Side-chain replacements in an antibody Fv against flagellar FliJ

The target is the flagellar protein FliJ: MKSRANRLQPAVDLAHDRQEAAMQRLAEQQQKLAKAEQQLDELQKYRAEYAETQGGVSVAAMLNRRQFVERINQVIAQQINEVARQRRYLDGVRDQWREAHAREQALGSVIDRYREQERKSEDRREQAEIDERMQHRRPRRGLS

The starting Fv, with VH and VL each numbered sequentially, is: VH: QVQLKESGPGLVAPSQSLSITCTVSGFSLTSYDVNWVRQPPGKGLEWLGMIKYDGDTNYNSALKSRLSISKDNSKSQVFLKMNSLHTDDTARYYCAREKDDESAYWGQGTTLTVSS VL: DIQMTQSPASLSASVGETVTITCRASGNIEVFLAWYQQKQGKSPQLLVYYVFTLADGVPSRFSGSGSGTQYSLKINSLQPEDFGSYYCQHSDDDSYTFGGGTKLEIK

Predicted complex (target, then binder):
């Protein structure tokens, strides 16, 4: 079998599988970023709630409050850095997906065109066979 | 396992004809196209022509008037003939079989020297 | 007939460097471009076909790119076994056309 589309198909399948794998990695990294963002949001909410409920004014209460706020701020700073790190990973994975997608599209458009050309060629061959049978079923011999 | 092996005369005088045989194994000539490629000493690859699985041939347009490719499917042999040799035809001659529309299986090549 | 113009004709590089070889076609060749490697005294070997697809056993440090009339072969982190000659090649149902070749030498 010498169909050019059939010969191209394994490369198209490989490009599709790689694009699917890249899409899965993109989805996984999006989930990781979303989780990191949610954790940051929860920490910021916790700090805000602590500030609203603070009522004690003793020296001991003021010192405990300062130590706790400093610790919360450190954890929030660490989480801000974690969100930034996950966003950079997402950018990298998105670029990989863009490349895999472009390769799949390039190969896909060519194989689709070749499959259409082959289908049209087969339809012309079938029509010619039908026309030939109709001509042979209507033979006319002139008596002139 | 797919193998191709070229055999030819080695040395030929100018104006004479070249005949090189490619003997193949591990596949049928009725299922695959075979290409001929040459490489002059220190220079690049030049496609000469092909014979398709069904026997059709195509040639490099610059060399078409001097080339003929044929095959014997039952003997697993492909033949390259080139007429009116010049010293510029000195090269290593390869036969190659396709994989995924590209020549992926190559013979070792055989050297032709055209010298007076 | 499609003509393939390959550059550079020769290139010197050190182990560990990244190099890029380019090939320009005289008309749109879509995805029908391959790259071959030829080591001194050996037959050519297929590296890349359909622009992007690595042949079996070819290391991932090789990559192909391009579309239309402009194509490239990139070799990341050169290894000693990568030195030799490289050829691009266009094919259609009726003919093949090779680029002029690039000799990659160790510095």
């Amino acid at each position: 079998m010498k169909s050019r589309a059939n010969r191209l198909q394994p490369a198209v399948d490989l490009a599709h599988d790689r694009q699917e794998a890249a899409m899965q990695r993109l989805a996984e990294q999006q989930q990781k970023l979303a989780k990191a963002e949610q954790q940051l949001d929860e920490l910021q909410k916790y700090r805000a709630e602590y500030a609203e409920t603070q009522g004690g004014v003793s020296v001991a209460a003021m010192l405990n409050r300062r130590q706790f706020v400093e610790r919360i701020n450190q954890v929030i700073a660490q989480q801000i850095n974690e969100v930034a790190r996950q966003r950079r990973y997402l950018d990298g994975v998105r670029d990989q997906w863009r490349e895999a997608h472009a390769r799949e599209q390039a190969l896909g458009s060519v194989i689709d065109r070749y499959r259409e050309q082959e289908r049209k060629s087969e339809d012309r061959r079938e029509q010619a066979e039908i026309d030939e049978r109709m001509q042979h079923r209507r033979p006319r011999r002139g008596l002139s | 396992q797919v193998q191709l092996k070229e055999s030819g005369p080695g040395l030929v005088a100018p104006s004479q004809s070249l005949s090189i045989t490619c003997t193949v194994s591990g596949f049928s000539l009725t299922s695959y196209d075979v290409n001929w490629v040459r490489q002059p000493p220190g220079k690049g690859l030049e496609w000469l022509g092909m014979i398709k699985y069904d026997g059709d041939t195509n040639y490099n347009s610059a060399l078409k008037s001097r080339l003929s490719i044929s095959k014997d499917n039952s003997k697993s042999q492909v033949f390259l003939k080139m007429n009116s040799l010049h010293t510029d035809d000195t090269a290593r001659y390869y036969c190659a079989r396709e994989k995924d529309d590209e020549s992926a299986y190559w013979g070792q090549g055989t050297t032709l020297t055209v010298s007076s | 007939d499609i003509q393939m113009t390959q550059s550079p004709a020769s290139l010197s590089a050190s182990v560990g460097e990244t190099v890029t070889i380019t090939c320009r076609a005289s008309g749109n060749i879509e995805v029908f471009l391959a790259w071959y490697q030829q080591k001194q005294g050996k037959s050519p070997q297929l590296l890349v076909y359909y622009v992007f697809t690595l042949a079996d056993g070819v290391p991932s440090r090789f990559s192909g790119s391009g579309s239309g009339t402009q194509y490239s072969l990139k070799i990341n982190s050169l290894q000693p076994e990568d030195f030799g000659s490289y050829y691009c090649q266009h094919s259609d149902d009726d003919s093949y056309t090779f680029g002029g070749g690039t000799k990659l030498e160790i510095k």

Nothing here comes from an experiment, as all structures and effects on binding are computed.

The first mutant combines VH D100E and VL F52H. VH Asp100 only grazes FliJ Arg7, while VL Phe52 rests against FliJ Arg103 and Ala106. In short, the prediction for this pair is worse binding, so the starting design stays. The mutant cannot be placed reliably on the target. Histidine may be too polar for the surface that phenylalanine covers, but this mutant does not separate the two replacements.

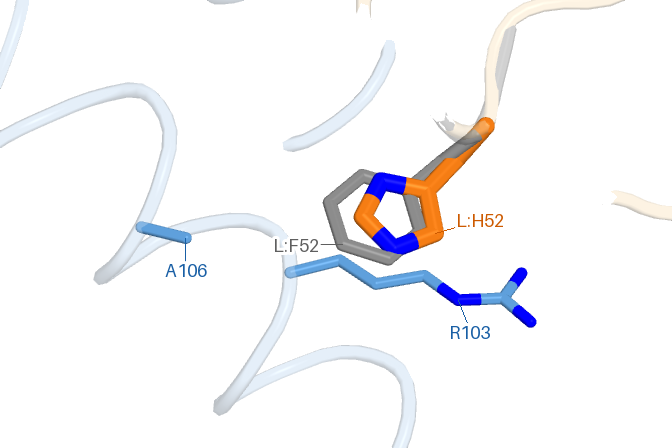
VL F52H overlaid on the earlier pose near FliJ Arg103 and Ala106, with the old side chain gray, the new one orange and target residues blue. In every panel, a dashed line is a polar contact in that particular model; some don't hold up in repeat predictions, and the text doesn't count them.

Next come VL Y50R and VL S91T. VL Tyr50 lies against FliJ Leu8 and Ala11, and VL Ser91 brushes FliJ Arg4. For this mutant, we'd expect binding to be far weaker than that of the best design so far. Its contacts are uncertain. One plausible cause is that arginine brings a positive charge to a nonpolar patch on a helix already rich in arginine, though the threonine may contribute.

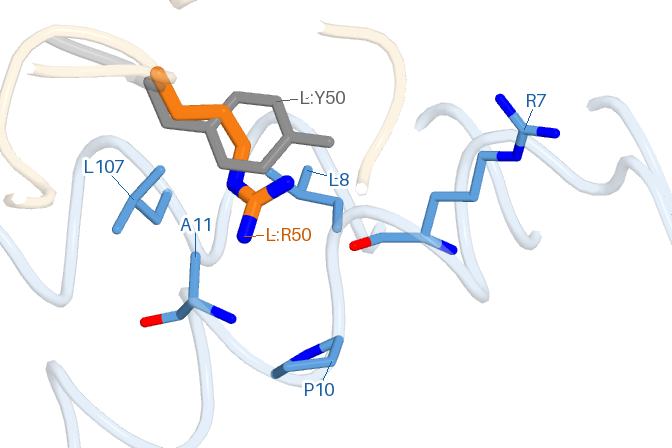
VL Y50R overlaid on the earlier pose near FliJ Arg7, Leu8 and Ala11.

VH Y53F removes the hydroxyl from VH Tyr53, which makes marginal contact with FliJ Lys2. Against the target, this makes for a worse predicted binder. No dependable pose emerges. The hydroxyl seems to be useful, but so faint a contact does not explain why.

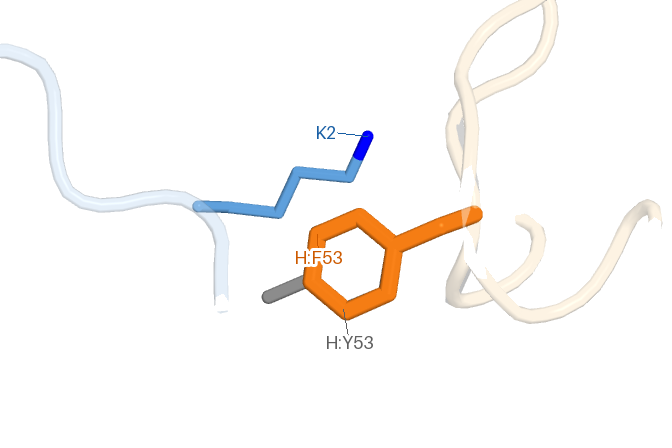
VH Y53F overlaid on the earlier pose beside FliJ Lys2.

VH D33R and VH D100E are tried together. VH Asp33 has no lasting contact with the target, and VH Asp100 just reaches FliJ Arg7. This mutant is predicted to bind more avidly than the best design so far, and both replacements are carried forward. VH Glu100 now packs against FliJ Arg7, perhaps thanks to its extra methylene. VH Arg33 sits near that same arginine, a pairing of like charges that would normally be unfavorable. The glutamate offers the easier explanation, but neither replacement is tested alone.

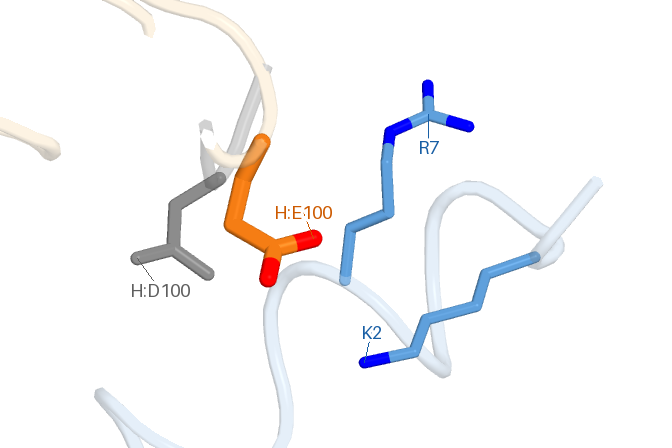
VH D100E with FliJ Lys2 and Arg7.

The next mutant carries VH D101E, VL F32M and VL F52E. VH Asp101 forms a salt bridge with FliJ Arg7. VL Phe32 nestles among FliJ Arg4, Val110 and Tyr114, and VL Phe52 covers FliJ Arg103, Ala106 and Leu107. The short version is that much worse binding is predicted, and the set is dropped. The new contacts cannot be trusted, but giving up both aromatic rings probably costs considerable nonpolar packing.

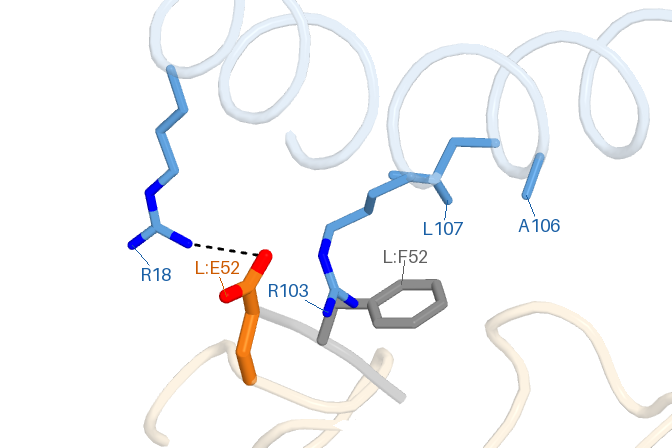
VL F52E with FliJ Arg18, Arg103, Ala106 and Leu107.

VL Y50G is paired with VL T53I. VL Tyr50 sits on FliJ Leu8 and Ala11, whereas VL Thr53 only skims FliJ Ala11 and Leu14. Here we'd expect much weaker binding than with the best design so far. The model settles on no clear arrangement. Glycine removes the whole ring and makes the loop more flexible, which may outweigh anything isoleucine offers at the edge of the site.

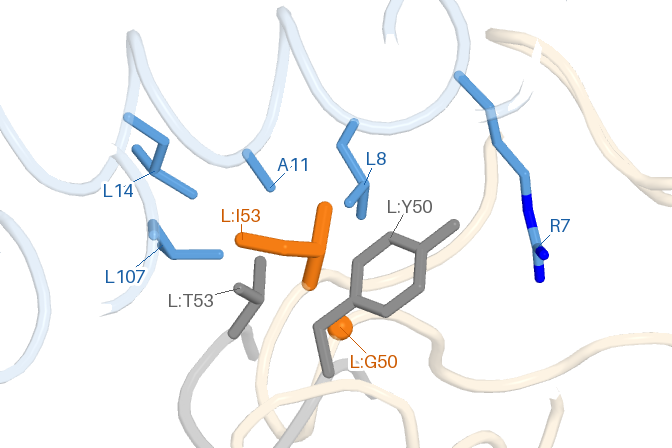
VL Y50G and VL T53I with FliJ Leu8, Ala11 and Leu14.

Another mutant introduces two valines, VH Y53V and VL T53V. In the best design so far, VH Tyr53 leans on FliJ Met1, and VL Thr53 lightly touches FliJ Ala11 and Leu14. Against FliJ, the pair is predicted to make a far worse binder. Its placement is unresolved. Valine is about the size of threonine but much smaller than tyrosine, so the VH replacement is the likelier cause, although the VL hydroxyl is lost too.

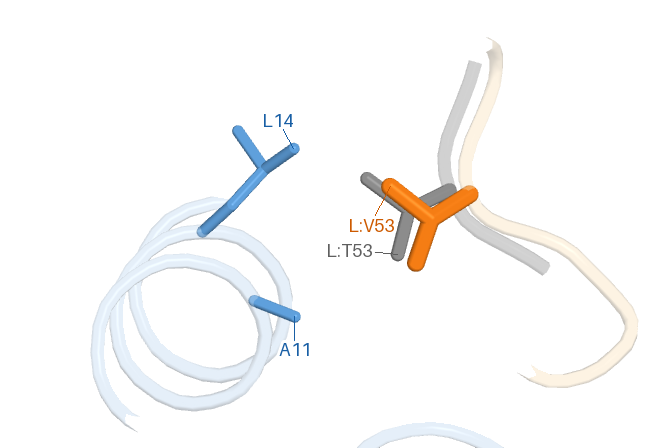
VL T53V with FliJ Ala11 and Leu14.

VH Y53S, VL F32M and VL T53Y follow. VH Tyr53 contacts FliJ Met1, VL Phe32 meets FliJ Arg4, Val110 and Tyr114, and VL Thr53 lies at the fringe of FliJ Ala11 and Leu14. The mutant is expected to bind far less avidly than the best design so far. Without a reliable structure, we can only suggest that a new ring at the periphery fails to make up for removing two established ones.

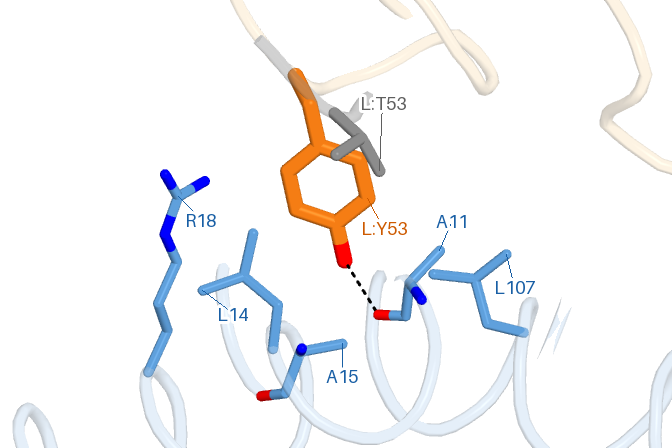
VL T53Y with FliJ Ala11, Leu14, Ala15 and Arg18.

The next combination is VH D101V, VL F32W and VL T53S. It alters the VH aspartate paired with FliJ Arg7, the VL phenylalanine against FliJ Arg4, Val110 and Tyr114, and the VL threonine grazing FliJ Ala11 and Leu14. In brief, predicted binding is much worse. No pose is convincing. Valine cannot form a salt bridge and tryptophan may be too bulky for the phenylalanine's place, but their shares of the loss are unknown.

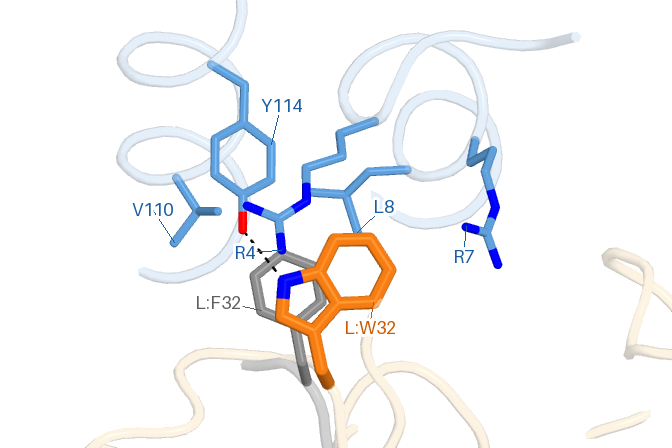
VL F32W with FliJ Arg4, Leu8, Val110 and Tyr114.

VH Y53L comes with VL E30W. VH Tyr53 rests on FliJ Met1, while VL Glu30 makes a salt bridge with FliJ Arg113 and a hydrogen bond to FliJ Tyr114. For this pair, we'd expect binding to fall far below that of the best design so far. The resulting geometry is unclear. Tryptophan cannot reproduce the glutamate's charge pairing, and leucine lacks the tyrosine's ring and hydroxyl, so either could be responsible.

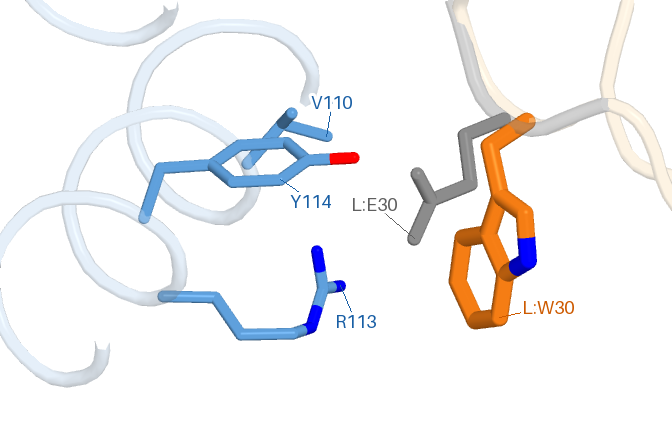
VL E30W overlaid on the earlier pose near FliJ Val110, Arg113 and Tyr114.

VL F52D changes only the ring that lies across FliJ Arg103, Ala106 and Leu107. Against the target, it makes for a far worse binder in the model. The aspartate's contacts remain uncertain. An acid might look like a natural partner for FliJ Arg103, but the result suggests that this spot favors a nonpolar cover for the alanine, the leucine and the arginine's aliphatic stem.

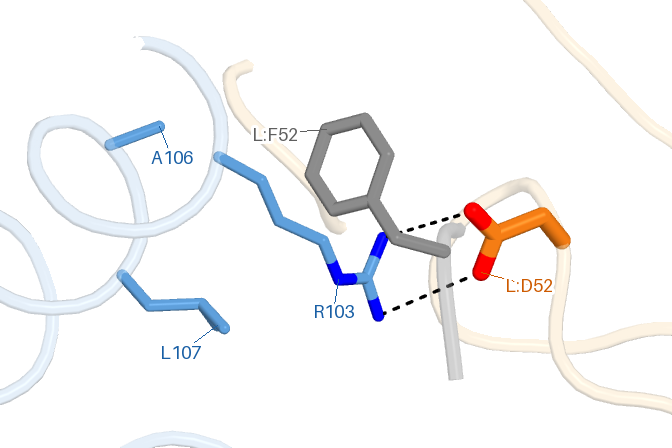
VL F52D with FliJ Arg103, Ala106 and Leu107.

VL F32L is also a single replacement, at the phenylalanine between FliJ Arg4, Val110 and Tyr114. This mutant is predicted to bind much less avidly than the best design so far. It has no well-defined pose. Since leucine is also hydrophobic, the size and flat face of the ring probably matter, as would suit a position beside an arginine and a tyrosine.

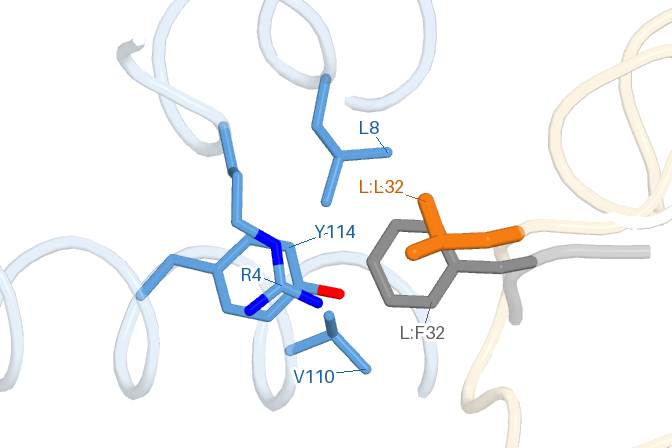
VL F32L with FliJ Arg4, Leu8, Val110 and Tyr114.

VH K99D, VL V51A and VL D93E are made together. Neither VH Lys99 nor VL Val51 touches the target consistently, while VL Asp93 lies against FliJ Arg4 and forms salt bridges with FliJ Arg4 and Arg7. The short version is that better binding is predicted, and all three replacements are kept.

VL Glu93 retains the aspartate's contacts, and VH Asp99 and VL Ala51 still make no steady ones. The additions appear elsewhere: VL Glu30 meets FliJ Val110, VL Val31 reaches FliJ Ala106, and the framework residue VL Gly64 gains a backbone hydrogen bond to FliJ Arg103. The Fv may sit a little differently, and exchanging lysine for aspartate may suit this positively charged site, but no single replacement can take the credit.

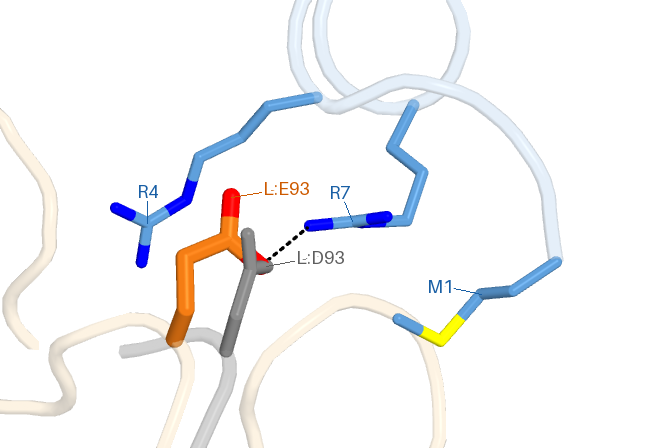
VL D93E with FliJ Met1, Arg4 and Arg7.

VH A104L enlarges a CDR-H3 residue that has no persistent contact with FliJ. For this mutant, we'd expect binding to be stronger than that of the best design so far, and it is carried forward. The leucine makes no stable target contact either, but its neighbors change partners. VH Glu100 gains packing against FliJ Lys2 and a backbone hydrogen bond to FliJ Arg7. VH Glu102 gains a salt bridge with FliJ Arg4, while VH Asp101 loses its bridges to FliJ Arg4 and Arg7. The benefit is presumably indirect, through a reshaping of the loop.

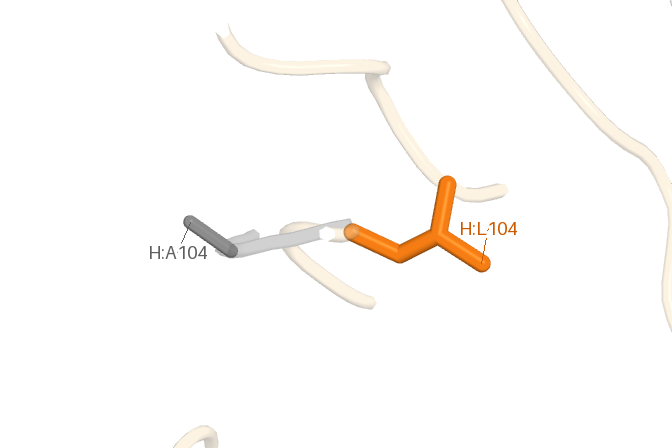
VH A104L with the earlier binder overlaid on the new pose and no FliJ residue close enough to draw.

VL F52L puts an aliphatic side chain in place of the ring on FliJ Arg103, Ala106 and Leu107. Against the target, this makes for a worse predicted binder, so phenylalanine stays. Leucine still touches FliJ Arg103 and Leu107, but both it and VL Val31 lose contact with FliJ Ala106. Farther away, VH Glu98 gains a salt bridge with FliJ Arg7, while VH Glu100 loses its backbone hydrogen bond to that residue. Leucine appears to fill only part of the ring's role, though it fares better than aspartate did against an earlier design.

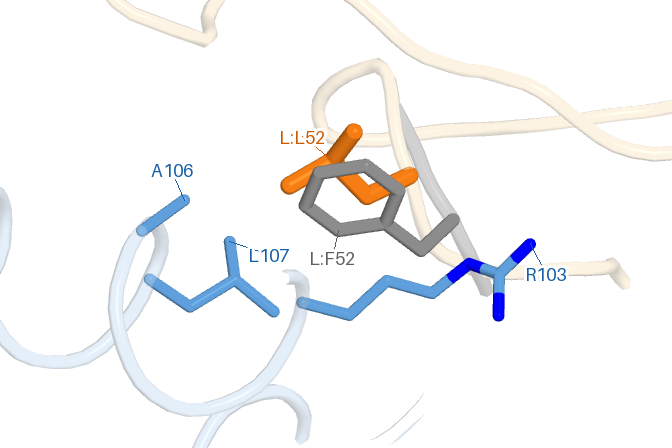
VL F52L with FliJ Arg103, Ala106 and Leu107.

The best design overall carries VH D33R, K99D, D100E and A104L, together with VL V51A and D93E. It is predicted to bind far better than the starting Fv, and its interface is modelled with confidence.

Its sequence is: VH: QVQLKESGPGLVAPSQSLSITCTVSGFSLTSYRVNWVRQPPGKGLEWLGMIKYDGDTNYNSALKSRLSISKDNSKSQVFLKMNSLHTDDTARYYCAREDEDESLYWGQGTTLTVSS VL: DIQMTQSPASLSASVGETVTITCRASGNIEVFLAWYQQKQGKSPQLLVYYAFTLADGVPSRFSGSGSGTQYSLKINSLQPEDFGSYYCQHSDEDSYTFGGGTKLEIK

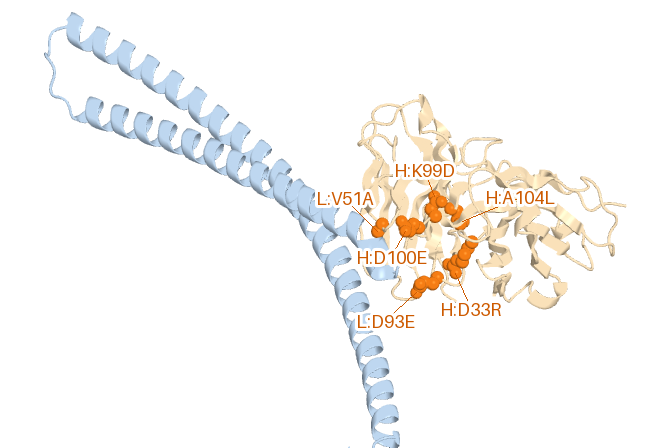
The whole final complex, with FliJ pale blue, the Fv pale orange and the side chains that differ from the start as orange spheres.

For this target, the predictions favor aromatic side chains on the nonpolar faces of the FliJ helices. VL Phe32 covers FliJ Arg4, Leu8, Val110 and Tyr114, VL Tyr50 covers FliJ Arg7, Leu8 and Ala11, and VL Phe52 covers FliJ Arg103, Ala106 and Leu107. VL Val31 adds a small hydrophobic group beside them, and VH Tyr53, preferred with its hydroxyl, lies on FliJ Met1. The evidence is most direct for VL positions 32 and 52 and VH position 53, where replacements are tested alone.

They also favor acids facing the target's basic residues. VH Glu100 pairs with FliJ Lys2, VH Glu102 and VL Glu93 with FliJ Arg4 and Arg7, and VL Glu30 with FliJ Arg113. Backbone hydrogen bonds link VL Ser91 to FliJ Arg4 and VL Gly64 to FliJ Arg103, and a loop residue outside the interface, VH Leu104, seems to help position the CDR-H3 acids. The replacements to avoid, on these predictions, are those that shrink the interface rings or trade them for aliphatic, polar or charged side chains, even where a nearby FliJ arginine seems to invite an acid.